# A nanobody against a peptidase inhibitor family I36 protein

A phenylalanine on one of the target's strands offers a binder two things at once: an aromatic ring to lean against and a backbone to hydrogen-bond with. It belongs to a peptidase inhibitor family I36 protein from Streptosporangiaceae, and our binder is a nanobody of 124 residues. All the structures are computed, and every verdict on binding comes from assessing those modelled interfaces, with nothing measured.

Here is the target, possibly one domain of the full protein: MKQAASSCPSGEICLWREKNYNGVPWRWSPSDGTRALPRNMLNHVYSFYASASGCFIDSGGERRRVSPGHFSRVYNTNFGTKVDTIAPFC

And here is the starting nanobody: QVQLQESGGGLVQAGGSLKLSCTASGLTPSIANLGWFRQIARKKREFVASILIDDGSTNYLDSVKGRFIISRDDAKNTLYLQMNSLKPEDTAVYYCAADNSLDDELDADYVQYWGQGTQVTVSS

Co-folded model of the target and the binder:
Amino acid sequence: MKQAASSCPSGEICLWREKNYNGVPWRWSPSDGTRALPRNMLNHVYSFYASASGCFIDSGGERRRVSPGHFSRVYNTNFGTKVDTIAPFC
Amino acid sequence: QVQLQESGGGLVQAGGSLKLSCTASGLTPSIANLGWFRQIARKKREFVASILIDDGSTNYLDSVKGRFIISRDDAKNTLYLQMNSLKPEDTAVYYCAADNSLDDELDADYVQYWGQGTQVTVSS
Repeated sequence: MKQAASSCPSGEICLWREKNYNGVPWRWSPSDGTRALPRNMLNHVYSFYASASGCFIDSGGERRRVSPGHFSRVYNTNFGTKVDTIAPFC
Repeated sequence: QVQLQESGGGLVQAGGSLKLSCTASGLTPSIANLGWFRQIARKKREFVASILIDDGSTNYLDSVKGRFIISRDDAKNTLYLQMNSLKPEDTAVYYCAADNSLDDELDADYVQYWGQGTQVTVSS
């Protein structure tokens, strides 16, 4: 899989259920507002690429700020197993 | 453009200490993760320590925990590695590294910026 930056449009944050950007991402932009992740993505964000600013939030309210250019190819070792909500601001 | 320059390497007796510095210029807001790797000839670079810029979270190679301390000085754009209780097996070229990842530790295959390296030699 090529660099996720080329497949995540500016103004969006892209989340993958699989590591290394495999498959079709779920896309979100700050203008969408705060959203619960789809059921198949809950606690299962295994990779991501941020082309916008945002905030990952778990069920306990713990937050992780992301900025344009931030990424993880293997987010399943970290907060990606906890994320259930995405929001424009932390 | 991001440029990293290490200093502070040298020869030290086992049990001794060294403090490595990595001066950074051109850091962008997207740089999220800073760390140190080390390399013995003909082997892959080995992760040593990392620090996430946003919250200061650190991670260490198991064999250096309790002996090495990673830290930053934001005002000087400088990353440090305090190396205590040094052992001959710590002998390596130490590299400063930076990328945009939010991972617990940096992955050498995805590091965006490397320093030139500084030699640390620990005599028995």

Numbering runs sequentially along each chain, without an antibody scheme. Our phenylalanine is target Phe71, and the binder's CDR3 lies along it. Binder Asn100 and Leu102 pair with its backbone, while Ser101 rests against it. Further along, binder Asp103 meets target Ser72, and binder Tyr110 meets target Arg73. From CDR1, Ser30 and Ala32 reach target His70.

Mutations are always in the binder. We compare each mutant with the reference, meaning the best design so far, beginning with this one.

## Along the His70 and Phe71 strand

We start with Ala32 to Pro in CDR1 and Leu102 to Trp in CDR3. What happens to predicted binding is that it goes down. Proline touches target His70 just as alanine does. Leucine lies against target Phe48 and His70, whereas tryptophan also reaches Arg64, Val66 and Tyr75 and hydrogen-bonds to His70. The wider footprint brings no overall benefit, though this mutant alone cannot tell us which mutation is responsible.

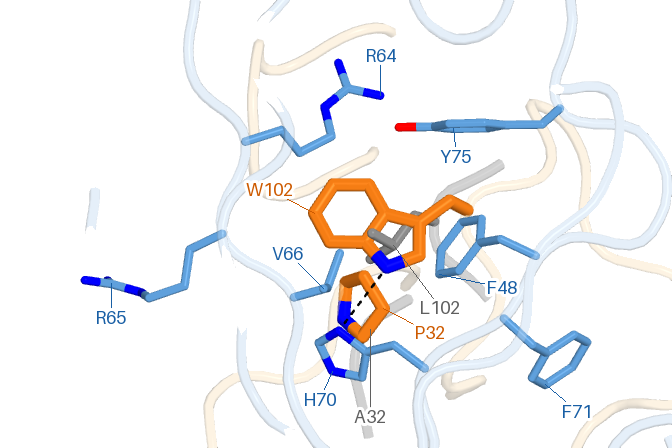
Leu102 to Trp and Ala32 to Pro near target Phe48, His70 and Tyr75, with old side chains gray, new ones orange and target residues blue. Each close-up shows one of several predicted models, with close polar atoms joined by dashes; the text follows the consensus of the predictions, so the two can differ.

Ser30 to Leu, together with Ser101 to Arg, leaves the nanobody a far weaker binder in the prediction. In the reference, Ser30 makes a backbone hydrogen bond to target His70, and Ser101 sits against Phe71. With both small residues enlarged, the nanobody has no reliable placement on the target, so there are no new contacts to read.

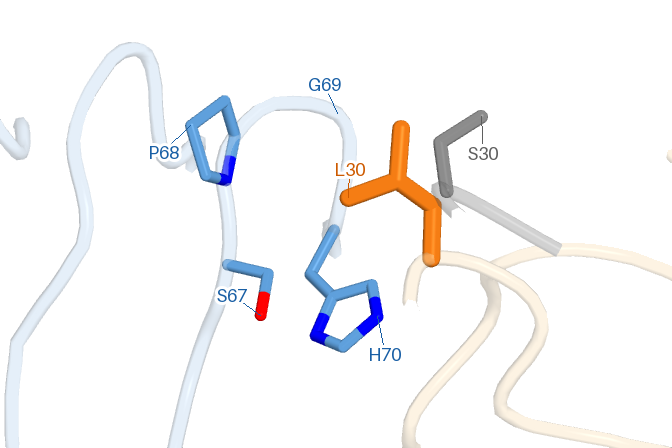
Ser30 to Leu beside target Pro68, Gly69 and His70.

Ser101 to Lys, on its own, is predicted to reduce affinity sharply. Again the modelled complex is too uncertain to interpret, and this time a single mutation is enough. Serine lies against target Phe71 between two residues that pair with the target's backbone. A long, charged side chain may be hard to fit there without disturbing that pairing.

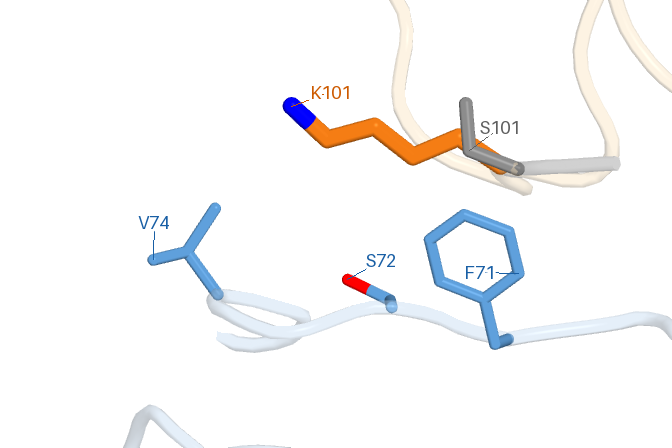
Ser101 to Lys beside target Phe71, Ser72 and Val74.

## The helix at Thr77 and Asn78

With Leu34 to Met and Asp104 to His, predicted binding goes up. Position 34, in CDR1, has no lasting contact with the target as either residue. In CDR3, Asp104 only grazes target Thr77 and Asn78, but histidine hydrogen-bonds to the backbone of Thr77 and settles against Asn78. A ring that offers both surface and hydrogen bonding is the likelier explanation, although the mutations are not separated. We carry both into the new reference.

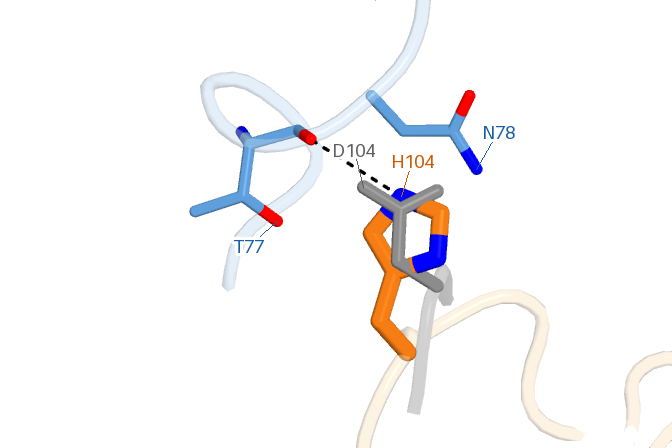
Asp104 to His beside target Thr77 and Asn78.

## The Phe48 patch and neighbouring His70

Leu102 to Trp, by itself, gives us a weaker predicted binder. Leucine touches target Phe48 and His70, with backbone hydrogen bonds to Phe71 and Asn78. Tryptophan keeps all that, hydrogen-bonds to His70 and spreads to Phe56, Arg64, Arg65, Val66 and Tyr75. The contacts do not explain the loss, but perhaps the large, rigid ring fits this largely hydrophobic patch only with strain.

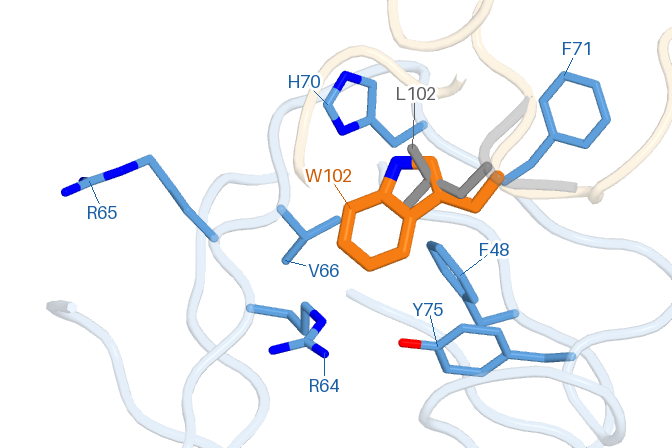
Leu102 to Trp among target Phe48, Arg64, Val66, His70 and Tyr75.

Ala32 to Pro, also by itself, comes out as affinity-enhancing in the model. Both residues touch target His70, so the differences lie elsewhere. In CDR2, binder Asp54 gains a salt bridge to target Arg64 and a hydrogen bond to Asn78. Binder Leu102 trades target His70 for Tyr75, and binder Asn100 loses its hydrogen bond to target Gly69. Proline restricts the backbone and may help the loops seat differently. Pro32 joins the reference.

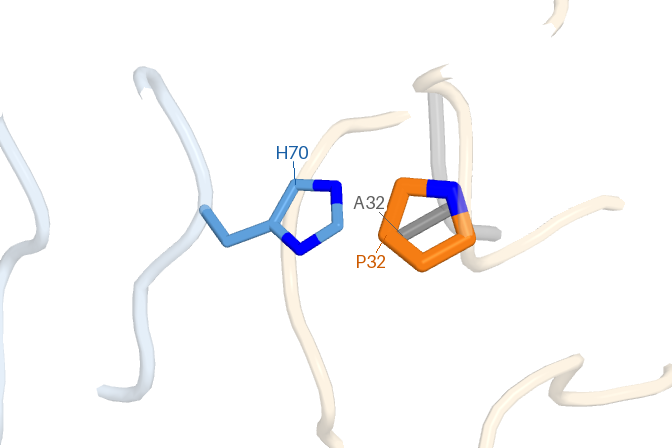
Ala32 to Pro beside target His70.

Now take Leu102 to Trp on this new background: predicted binding falls steeply. Leucine here nestles between target Phe48 and Tyr75, and tryptophan again extends toward Phe56, His70 and the Arg64 to Val66 stretch. Binder Asp103 gains a hydrogen bond to the backbone of target Arg73, but binder Asp54 loses its bond to Asn78. The bulk may be disturbing the seating that proline encourages.

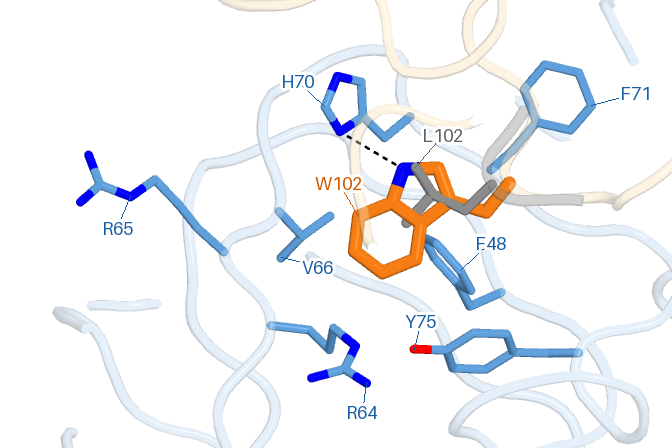
Leu102 to Trp with target Phe48, Val66, His70, Phe71 and Tyr75.

## Arg64 and the Arg73 loop

Asp54 to Ala with Ser101 to Gly leaves a much weaker binder, as modelled. Alanine gives up the salt bridge to target Arg64 and the hydrogen bond to Asn78, and glycine hardly reaches Phe71. Binder Asp99 and Asp103 pick up contacts, but His104 lets go of the target helix and Leu102 loses Tyr75. Each mutation removes something, and glycine may also loosen CDR3, so we cannot divide the blame.

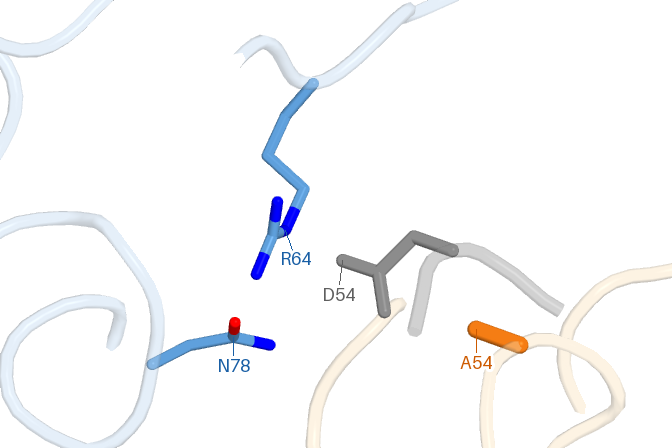
Asp54 to Ala near target Arg64 and Asn78.

The prediction for Asp103 to Glu with Tyr110 to Val, both in CDR3, is enhanced affinity. Aspartate hydrogen-bonds to target Ser72. Glutamate, one carbon longer, lies along Ser72, Arg73 and Val74, bonding to the backbone of Arg73 and forming a salt bridge with its side chain. Valine touches Arg73 as tyrosine does. Binder Asp107 also gains a salt bridge to that arginine, while His104 shifts from target Asn78 toward Thr77. Longer reach at 103 and less bulk at 110 may work together, and both enter the reference.

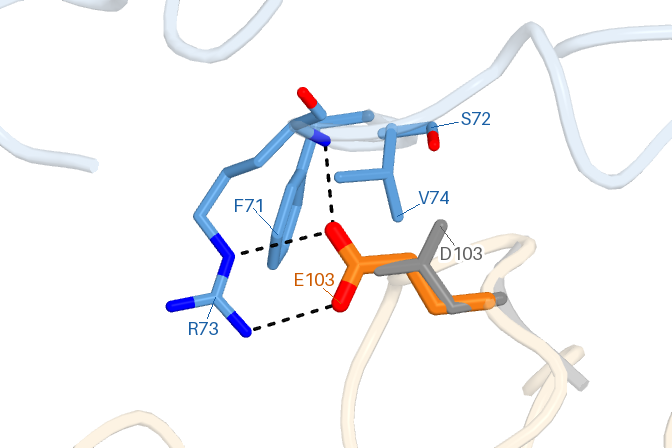
Asp103 to Glu along target Ser72, Arg73 and Val74.

Under Asp54 to Ser and Asp55 to Ala, binding is predicted to go down. In the reference, Asp54 rests against target Arg64 and hydrogen-bonds to Asn78, while Asp55 only brushes them. Neither replacement holds a contact. Losing Asp54 looks the more likely cause, though the pair also strips negative charge more generally from beside an arginine.

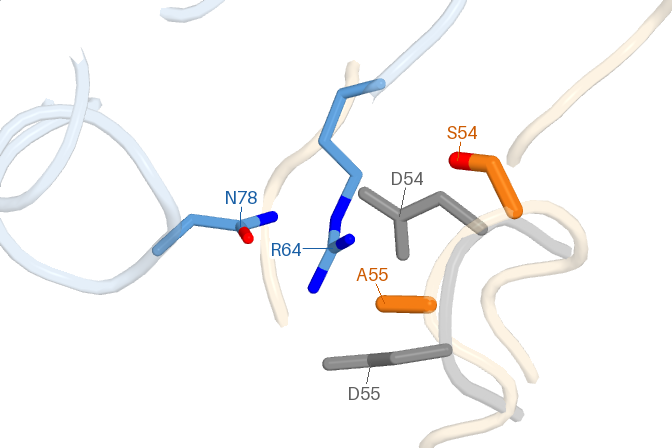
Asp54 to Ser and Asp55 to Ala near target Arg64 and Asn78.

## Between Phe48 and Tyr75, and around His70

Leu102 to Trp, combined with Gln112 to Met, makes for a far weaker predicted binder. Gln112 in CDR3 only skims target Phe71, and methionine has no consistent contact. Tryptophan once more reaches past leucine's partners to target Arg64, Arg65, Val66 and His70, and binder positions 102 and 54 both lose their hydrogen bonds to Asn78. Given its earlier behaviour, tryptophan is the natural suspect.

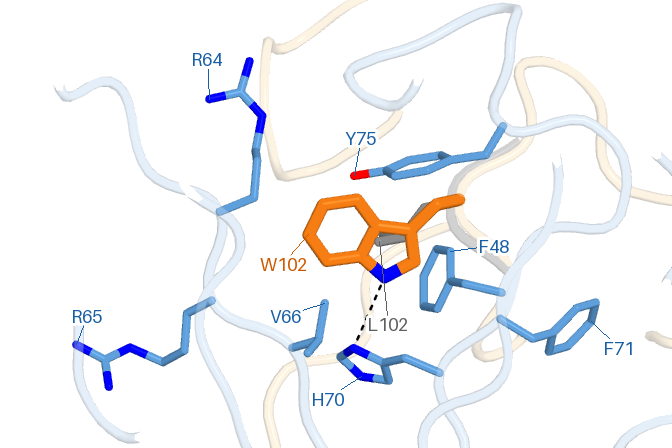
Leu102 to Trp near target Phe48, Arg64, Arg65, His70 and Tyr75.

Pro32 to Ala and Glu103 to Asp restore two starting residues, and the pair is computed to reduce affinity. Alanine still touches target His70, but binder Asp54 loses Arg64 and Asn78, the partners it gains when proline comes in. Aspartate returns to hydrogen-bonding with target Ser72 and no longer engages Arg73. That fits our reading of both positions, without isolating glutamate's share.

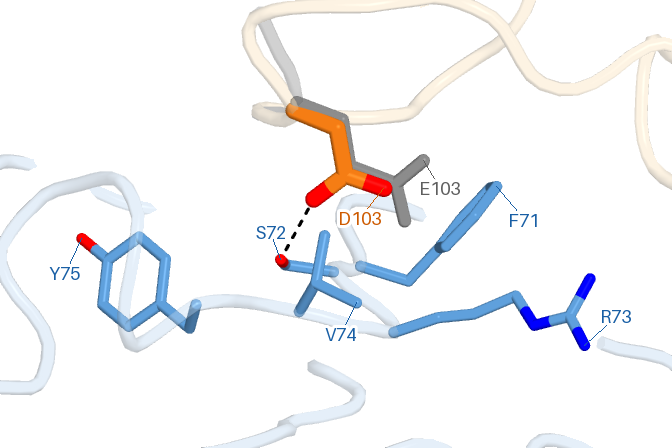
Glu103 to Asp beside target Ser72, Arg73 and Val74.

What happens with Leu52 to Ile and Leu102 to Met is that modelled binding drops. Position 52, in CDR2, stays at the fringe of target Asn78 either way. Methionine keeps the backbone hydrogen bonds and the contact with target Phe48, but exchanges Tyr75 for Val66 and His70. A flexible, unbranched chain may fill the patch less snugly, though Ile52 could contribute too.

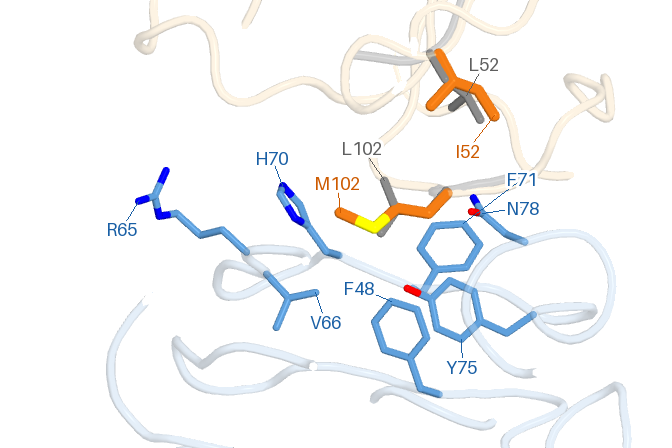
Leu102 to Met and Leu52 to Ile near target Phe48, Val66, His70, Tyr75 and Asn78.

Pro32 to Arg leaves us with a binder expected to be far weaker. Arginine still touches target His70, and binder Leu102 regains contact with it, but binder Asp54 again comes away from Arg64 and Asn78. Alanine, proline and arginine all reach His70, so that contact cannot be what separates them. Proline's compact shape and constrained backbone are a more plausible answer.

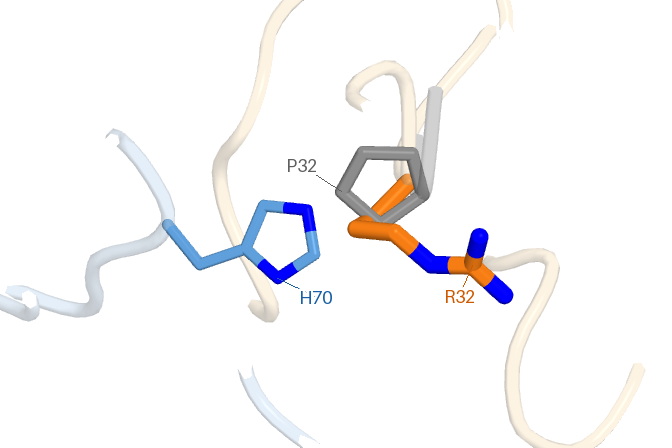
Pro32 to Arg beside target His70.

Leu102 to Ile is predicted to be roughly affinity-neutral. Isoleucine keeps target Phe48 and the backbone pairing with Phe71, loses Tyr75, and has a backbone hydrogen bond to Ser72 in place of Asn78. Binder Asp54 also loses its bond to Asn78, so neither that bond nor the Tyr75 contact seems indispensable. A branched hydrophobic residue of the same size appears to serve. The reference keeps leucine.

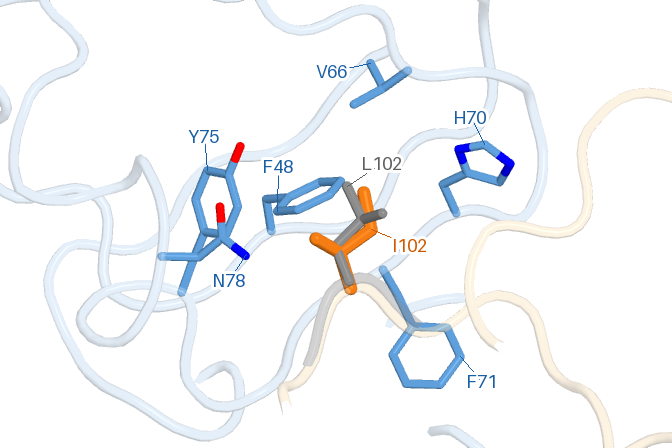
Leu102 to Ile among target Phe48, Phe71, Tyr75 and Asn78.

## Across the site, from Phe71 to Asn78

With Ser101 to Val and Val110 to Ile, predicted binding goes down a long way. In the reference these positions touch target Phe71 and Arg73 respectively, but the mutant cannot be placed with confidence. Position 110 accommodates tyrosine in earlier designs, so suspicion falls on 101. Even valine may be too bulky there, although it is not tested alone.

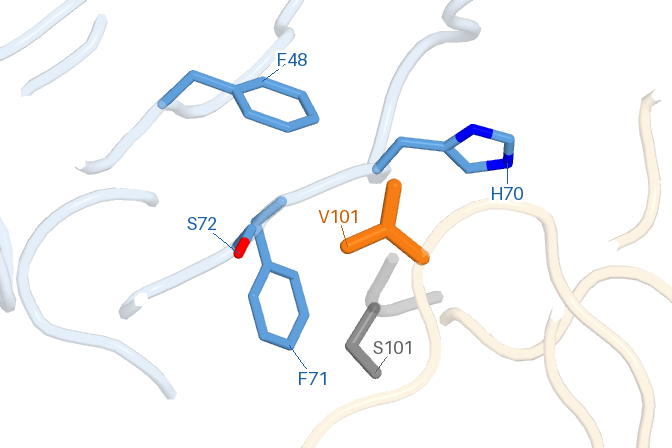
Ser101 to Val near target His70, Phe71 and Ser72.

Asp55 to Ala with Glu103 to Arg yields a much poorer binder by prediction. No trustworthy arrangement of the complex emerges. Asp55 is peripheral, and an earlier mutant with Ala55 still docks. Glu103, however, forms a salt bridge with target Arg73, and reversing its charge would set arginine against arginine. That repulsion is our likeliest explanation.

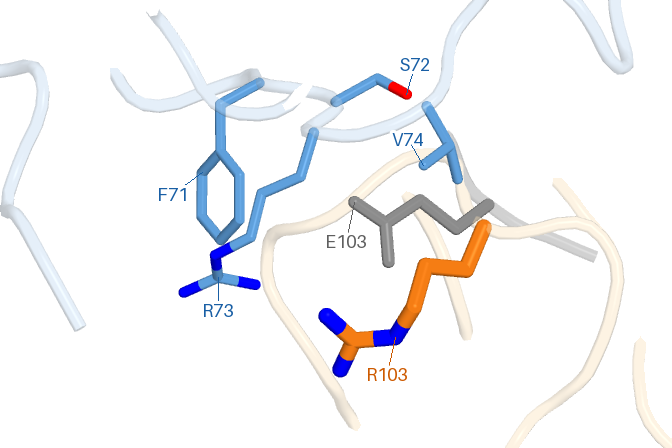
Glu103 to Arg beside target Ser72, Arg73 and Val74.

Leu52 to Glu with Leu102 to Val is modelled as strongly affinity-reducing. Glutamate, like leucine, scarcely meets target Asn78, and valine keeps the same partners as Leu102. Binder Asp54 loses its hydrogen bond to Asn78, and binder Glu103 sits less closely against target Arg73. These modest shifts do not account for so large a fall. Valine may underfill the patch, or the new charge may unsettle CDR2.

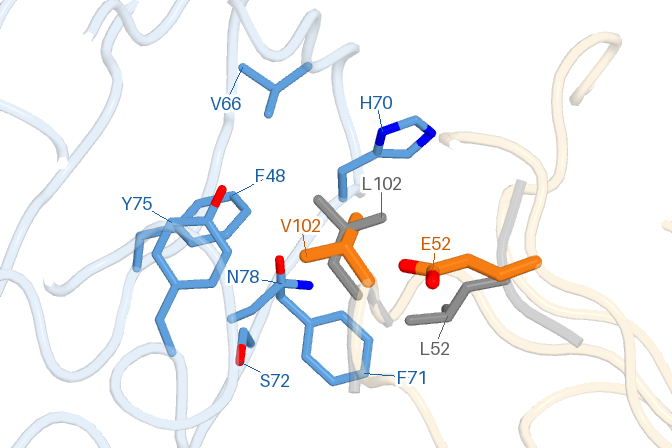
Leu102 to Val and Leu52 to Glu near target Phe48, Phe71, Tyr75 and Asn78.

## The whole interface

The best design carries Ala32 to Pro, Leu34 to Met, Asp103 to Glu, Asp104 to His and Tyr110 to Val. It is predicted to bind far better than the starting nanobody, with a confidently modelled interface.

Its sequence is: QVQLQESGGGLVQAGGSLKLSCTASGLTPSIPNMGWFRQIARKKREFVASILIDDGSTNYLDSVKGRFIISRDDAKNTLYLQMNSLKPEDTAVYYCAADNSLEHELDADVVQYWGQGTQVTVSS

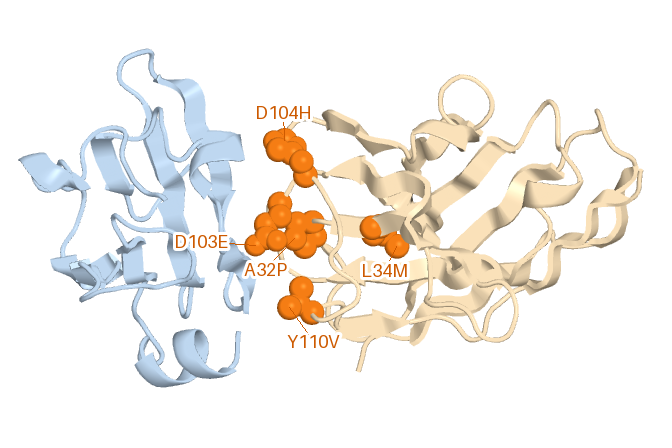
The final complex, with the target pale blue, the binder pale orange and side chains that differ from the start shown as orange spheres.

So what does this target want? The predictions favor a CDR3 that pairs with the backbone of target Phe71 through binder positions 100 and 102, with a small serine between them. At 102 they favor a medium-sized, branched hydrophobic residue, leucine or isoleucine, against target Phe48.

Around target Arg73, they favor acidic partners, binder Glu103 and Asp107, with Val110 alongside. Binder His104 suits the helix at target Thr77, and binder Asp54 suits Arg64 and Asn78, apparently helped by Pro32 next to target His70. The support for Glu103, Val110, His104 and Asp54 comes from paired mutations, and Met34 has no demonstrated role.

The predictions argue against enlarging binder position 101, putting tryptophan at 102 or arginine at 32, and removing the acidic residues that face the target's arginines or making them positive. At this site, they favor a side chain that fits over one that simply touches more of the target.